Client: My target is the flagellar protein FliT from Paraburkholderia: MQNIATIERIWQMTKDLELAAAVGDWERAAQLADERSPLLTALGAQPPQEVMARLREIHEIDSRIFEAARVAQQELGAEYQASMQASRNAGRYLSVALA

My starting minibinder has 82 residues: LNKHIISKEEIEELKEVLEEVERIIEEGGKYNIELLKAIAEALKKLIEKLEKLLETREKVYEIGETLGKFDGEVFKKILGLN

Computed backbone of the complex, before any changes:
């Protein structure tokens, strides 16, 4: 009974985490991941068989969230490199202005 | 996930450049002040954007760490994925 209530809370937090990641709210996503962690630990190493189907769903959702994070990291890296190129261009203008 | 796609050290170097430009503007002198002010404003906007990118990267990295930890410690054990 307690394990069923715990797994339903984990599942809802996982759905909320997926939504936060999908809309790019990574601060909320990180907060939800941190709040979810102790609940996952509380299930123990051998949860009852009755919650296993839901755990498989949660694992599938986690895999999608990880892929979204990987894609977001690639996009952040590209934007960082573009911004650093703009800063190098500003440095060239600065050199001219001070010459 | 890769922690090093955004360098905090490079952002701090840009802040030092901005501070130097601002000091030169305050001192005045022989330089083209309007051009220096335009450069300082552009640098300030870039630094603000880079700091936001760094904050977002840190949160994305935390997600990868948390999910990877539970995949290895919890889901593999619970689901028998070894």
């Amino acid at each position: 009974m307690q394990n069923i209530a715990t797994i339903e809370r984990i599942w809802q937090m996982t759905k909320d985490l997926e939504l936060a990641a999908a809309v790019g709210d990574w601060e909320r996503a990180a907060q939800l991941a941190d709040e979810r962690s102790p609940l996952l630990t509380a299930l123990g190493a051998q949860p009852p068989q009755e919650v296993m189907a839901r755990l498989r769903e949660i694992h599938e959702i986690d895999s999608r969230i990880f892929e979204a994070a990987r894609v977001a990291q690639q996009e952040l890296g590209a934007e960082y490199q573009a911004s650093m190129q703009a800063s190098r261009n500003a440095g060239r203008y600065l050199s001219v202005a001070l010459a | 996930l890769n922690k090093h796609i955004i360098s905090k050290e490079e952002i701090e170097e840009l802040k030092e450049v901005l501070e130097e430009v601002e000091r030169i503007i305050e001192e005045g002198g022989k330089y083209n002040i309007e051009l220096l002010k335009a450069i300082a404003e552009a640098l300030k906007k870039l630094i603000e954007k880079l700091e936001k990118l760094l904050e977002t990267r840190e949160k994305v990295y935390e997600i990868g760490e948390t999910l990877g930890k539970f995949d290895g410690e919890v889901f593999k054990k619970i689901l028998g994925l070894n």

Where does it sit?

Consultant: Along FliT's helices. The binder's first helix and the start of its second meet the target from E79 to L98. The rest of the second helix crosses target W26 and reaches a largely hydrophobic patch around L40, I58 and H59, while the binder's opening loop lies by target Q73 and Y80. All structures and outcomes here are computed, with no experiments behind them.

Client: Each round is compared with the best design so far, the parent sequence. Does K49N bind better or worse?

Consultant: Far worse; predicted binding drops sharply. Binder K49, in the second helix, rests against target E79 and forms a salt bridge that the shorter, neutral asparagine cannot make. That loss is a plausible cause, though the variant cannot be placed reliably on FliT.

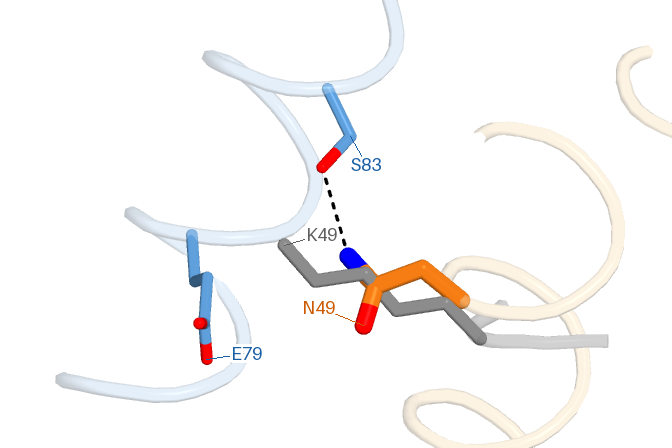
K49N near target E79 and S83, with the old side chain gray, the new one orange and target residues blue. In every panel, a dashed line is a polar contact in that particular model; the text goes by what most predictions agree on, which may be fewer bonds.

Client: Is L1S with I24Q an upgrade or a downgrade?

Consultant: Neither; a predicted sideways move, so the parent sequence stays. Binder L1 covers target F66, A69, R70 and Q73, and I24, in the first helix, meets target L98. Neither polar replacement keeps a stable contact, suggesting these peripheral interactions are dispensable.

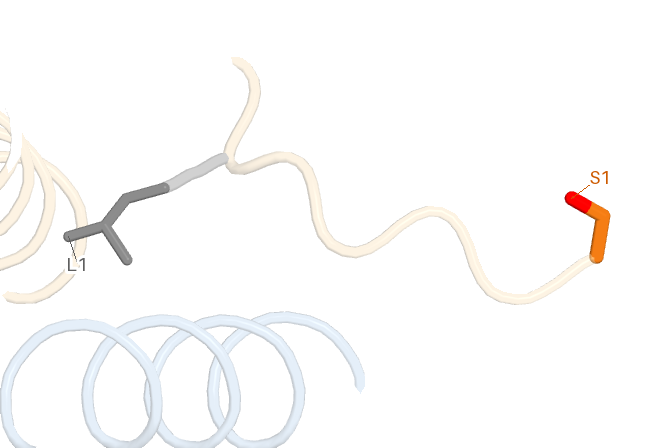
L1S, with the old binder laid onto the new pose and no target residue close enough to draw.

Client: How does the variant with S7T, I63L and L81A compare in affinity?

Consultant: It is predicted to match the parent sequence closely and is not kept. In the second helix, L63 covers target W26, A29 and A30 just as isoleucine does. In the loops, T7 loses a backbone hydrogen bond to target Y80, and A81 gives up a glancing contact with target H59.

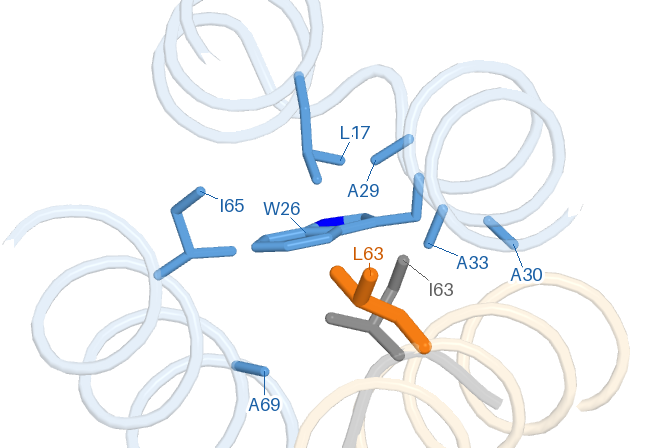
I63L among target W26, A29, A30 and A33.

Client: I'm deciding whether to order G64P. Better or worse?

Consultant: Far worse in predicted binding. Binder G64 only grazes target F66, but it lies within the second helix. Proline lacks the backbone hydrogen a helix needs and probably distorts it; no dependable bound arrangement emerges.

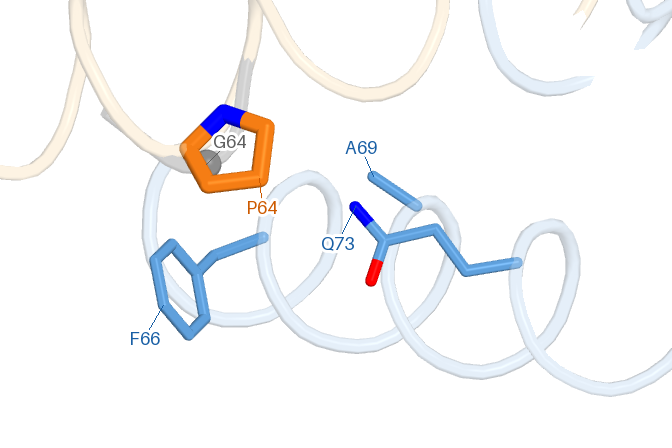
G64P near target F66, A69 and Q73.

Client: Are L46I, T56L and F70K together an upgrade or a downgrade?

Consultant: A predicted upgrade, and the new parent sequence. All lie in the second helix. I46 keeps leucine's contacts with target S83, A86 and S87, and L56 keeps threonine's with target W26 and L76. K70 stays on target S37 but leaves L40. Next door, binder D71 gains a salt bridge to target R36 and a hydrogen bond to S37. Those polar links may explain the gain, but no single substitution can take the credit.

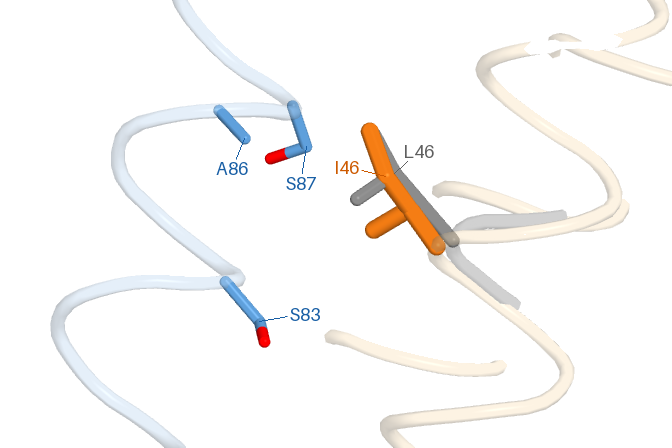
L46I beside target S83, A86 and S87.

Client: How does a variant with L1V, L14F and K59E compare?

Consultant: Its predicted affinity falls short of the parent sequence. V1 loses leucine's contacts, while F14, in the first helix, stays on target M84 and S87. In the second helix, E59 leaves target A30 and hydrogen-bonds to the backbone of target E27, but also brings negative charge beside that glutamate. Repulsion is a likely contributor, though this round does not isolate it.

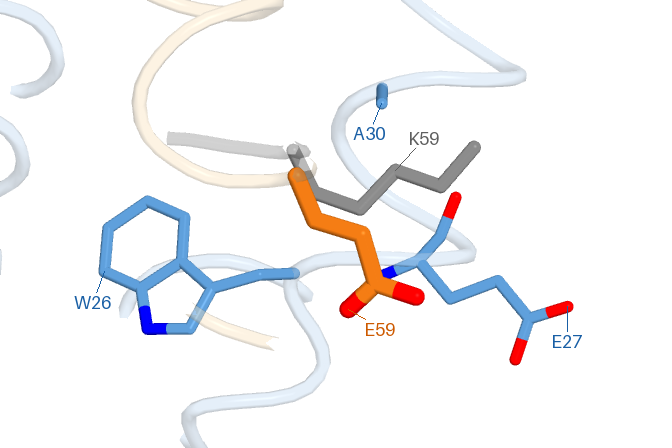
K59E beside target W26, E27 and A30.

Client: Does Y31V with F75Y bind better or worse?

Consultant: Worse; modelled binding drops. Binder loop residue Y31 rests on target L98, which valine hardly reaches. Late in the second helix, Y75 keeps phenylalanine's contacts with target L40, L55, I58 and H59 and adds a hydrogen bond to D62, while nearby packing shifts. Either the lost loop contact or a hydroxyl in this greasy patch could be responsible.

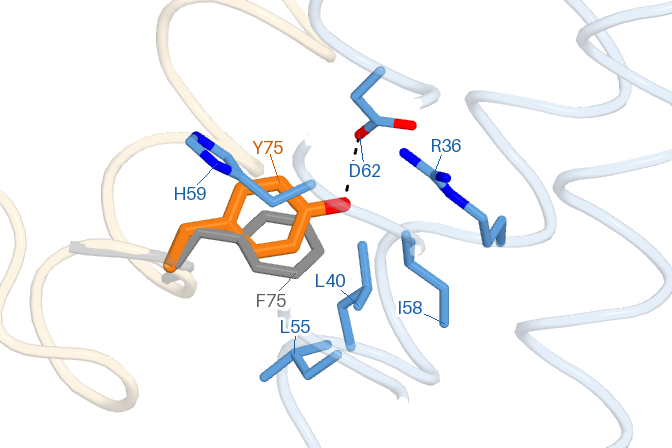
F75Y among target L40, L55, I58, H59 and D62.

Client: And L1Y, S7Y and L50M: upgrade or downgrade?

Consultant: Neither, by prediction, so the parent sequence stands. Y1 loses leucine's contacts, while Y7 keeps the backbone hydrogen bond to target Y80 and also leans against it. In the second helix, the similarly hydrophobic M50 preserves contacts with target Y80, S83 and M84. Gains and losses may cancel.

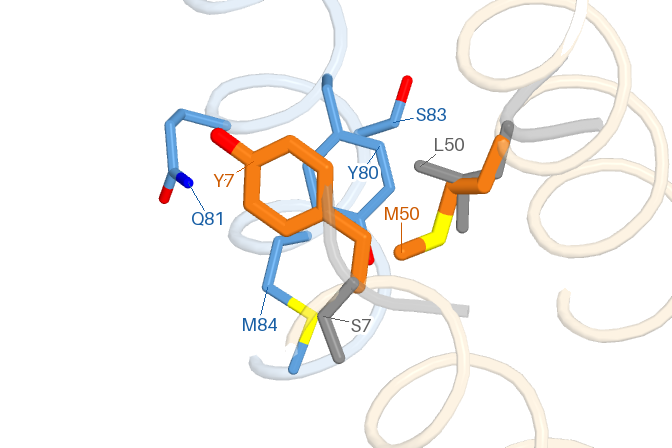
L50M and S7Y around target Y80, Q81, S83 and M84.

Client: How does L14Q with E55H compare?

Consultant: It closely matches the parent sequence in expected affinity and is set aside. Q14 still meets target M84 and S87, adding a hydrogen bond to the latter. H55, in the second helix, hydrogen-bonds to target E27, where glutamate has no lasting contact. Such bonds may do little more than replace bonds to water.

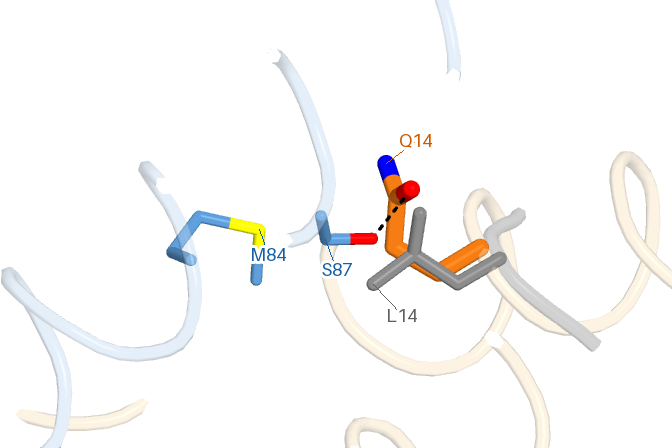
L14Q beside target M84 and S87.

Client: Would V60I with I63V bind better or worse?

Consultant: Neither; predicted binding is about the same, and the pair is not kept. Midway along the second helix, the larger I60 adds target A72 to W26 and A69, and the smaller V63 still covers target W26, A29 and A30. This surface seems tolerant of modest size changes.

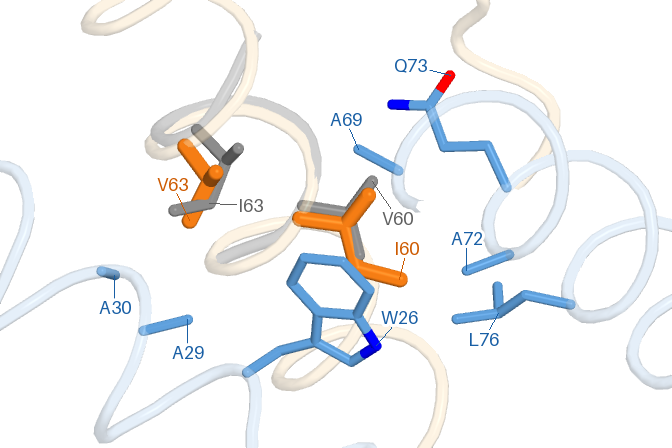
V60I and I63V near target W26, A29, A30, A69 and A72.

Client: Is R57N an upgrade or a downgrade?

Consultant: An upgrade in predicted binding, and it joins the parent sequence. Binder R57, in the second helix, merely brushes target L76, whereas N57 hydrogen-bonds to target Q73. The short amide probably suits that glutamine better than a long, flexible arginine does.

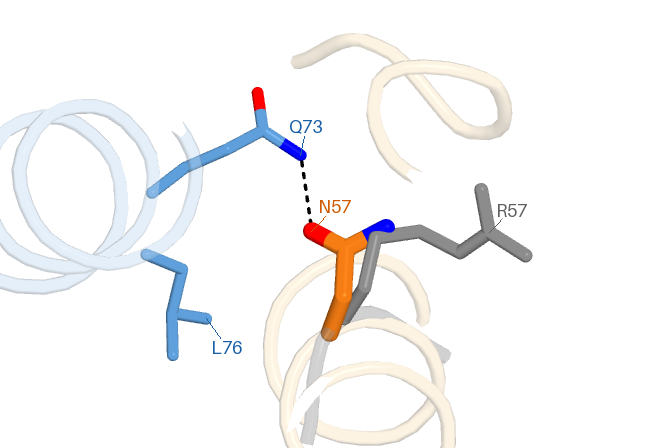
R57N beside target Q73 and L76.

Client: How does L1M with V60L compare?

Consultant: It is predicted to match the parent sequence, which stays. M1 reproduces leucine's contacts with target F66, A69, R70 and Q73. L60 keeps target W26 and A69 and adds A72 and Q73, extra packing that brings no evident benefit.

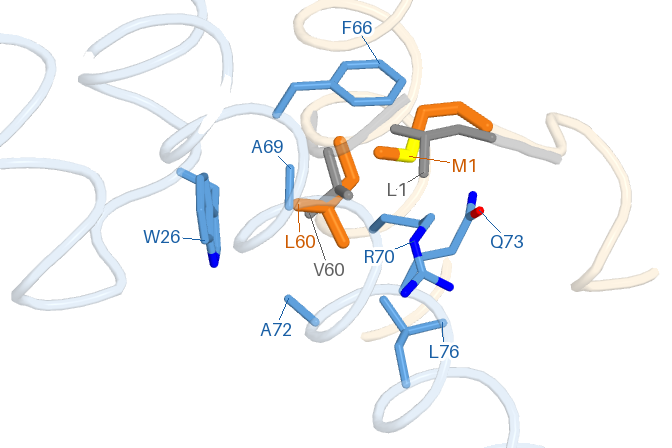
L1M and V60L near target W26, F66, A69, R70, A72 and Q73.

Client: If I order I63V alone, is it better or worse?

Consultant: About the same in computed binding, so it is not adopted. Valine retains target W26, A29 and A30, suggesting isoleucine's extra carbon is unnecessary.

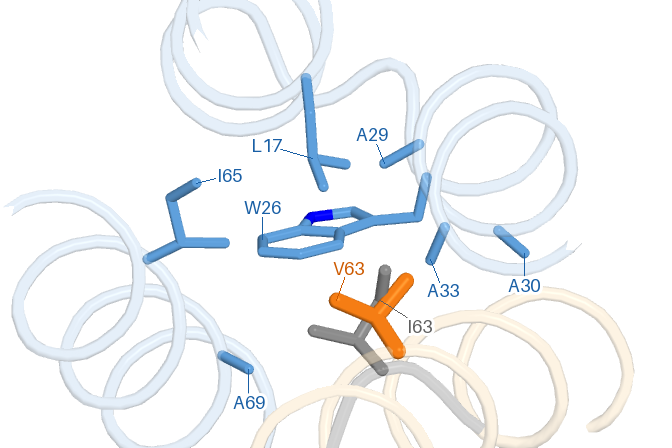
I63V among target W26, A29, A30 and A33.

Client: Is going back with K70F an upgrade or a downgrade?

Consultant: A predicted sideways move, so K70 stays. Lysine lies against target S37, which phenylalanine only skims. The lysine therefore seems unnecessary for maintaining the earlier gain.

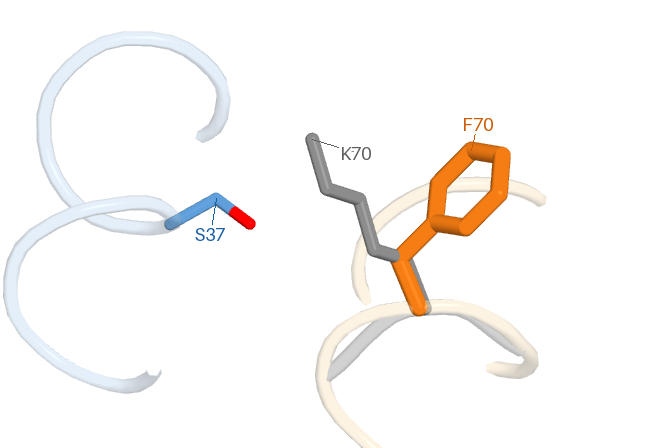
K70F beside target S37.

Client: How does F75L compare in affinity?

Consultant: It is modelled as a close match, and F75 stays. Leucine holds target L55 and H59 but lets go of L40 and I58. Binder K76 and L79 pick up contacts with target H59 and L55 respectively, perhaps compensating.

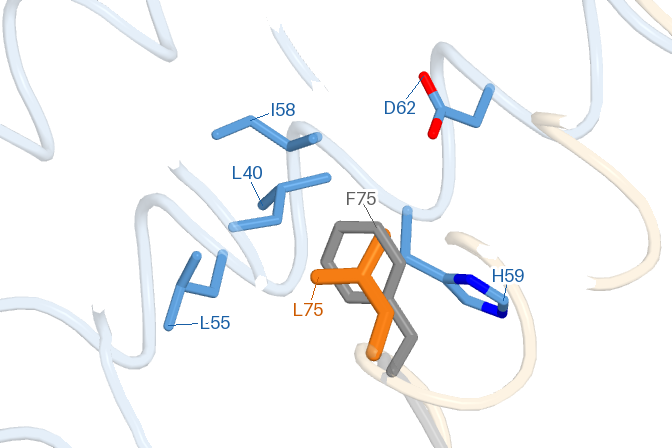
F75L among target L40, L55, I58 and H59.

Client: Does E10K with L56T bind better or worse?

Consultant: Better; predicted binding improves, and both are carried forward. In the first helix, K10 keeps target M84 but loses glutamate's hydrogen bond to Y80. The restored T56 keeps target L76 but leaves W26, and binder N57 gains contact with target L76. These contacts do not readily explain the improvement, and neither substitution is tested alone.

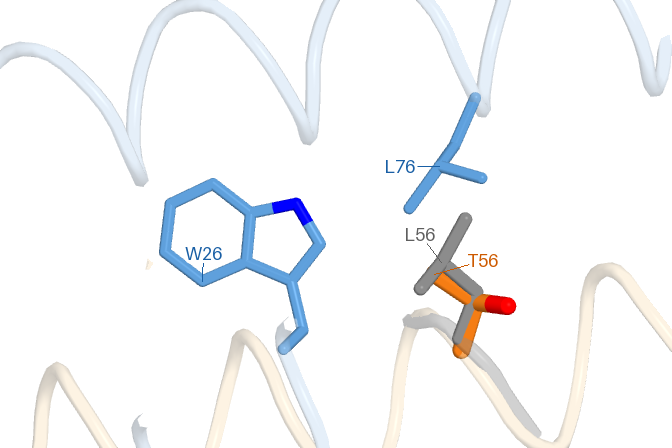
L56T beside target W26 and L76.

Client: Which design ranks highest overall?

Consultant: That one, which differs from the start by E10K, L46I, R57N and F70K. It is predicted to bind far better than the start, with a confidently modelled interface. Its sequence is: LNKHIISKEKIEELKEVLEEVERIIEEGGKYNIELLKAIAEALKKIIEKLEKLLETNEKVYEIGETLGKKDGEVFKKILGLN

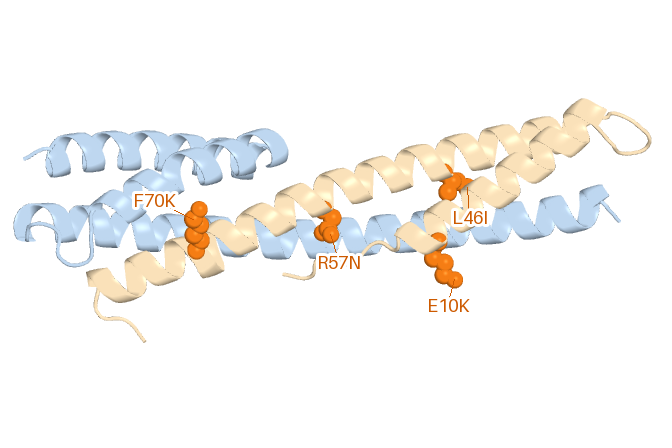
The whole final complex, with the target pale blue, the binder pale orange and side chains that differ from the start as orange spheres.

Client: So what does FliT want from a binder?

Consultant: The predictions favor a long hydrophobic helical face with a few well-placed polar partners. Binder I46 and L50 cover the target from Y80 to S87, V60 and I63 meet target W26, and F75 sits by target L55 and H59. Similar hydrophobic side chains are tolerated at binder positions 50, 60, 63 and 75, without clear gain.

For polar partners, they favor lysine at binder position 49 for target E79 and asparagine at 57 for target Q73. The best design also pairs binder D71 with target R36 and S37, and has K10 with T56, supported only as a pair. Binder positions 1 and 70 look permissive.

The predictions argue most strongly against proline at binder position 64 and asparagine at 49. More tentatively, they disfavor an acid at 59 beside target E27, and shrinking binder Y31 while adding a hydroxyl at 75.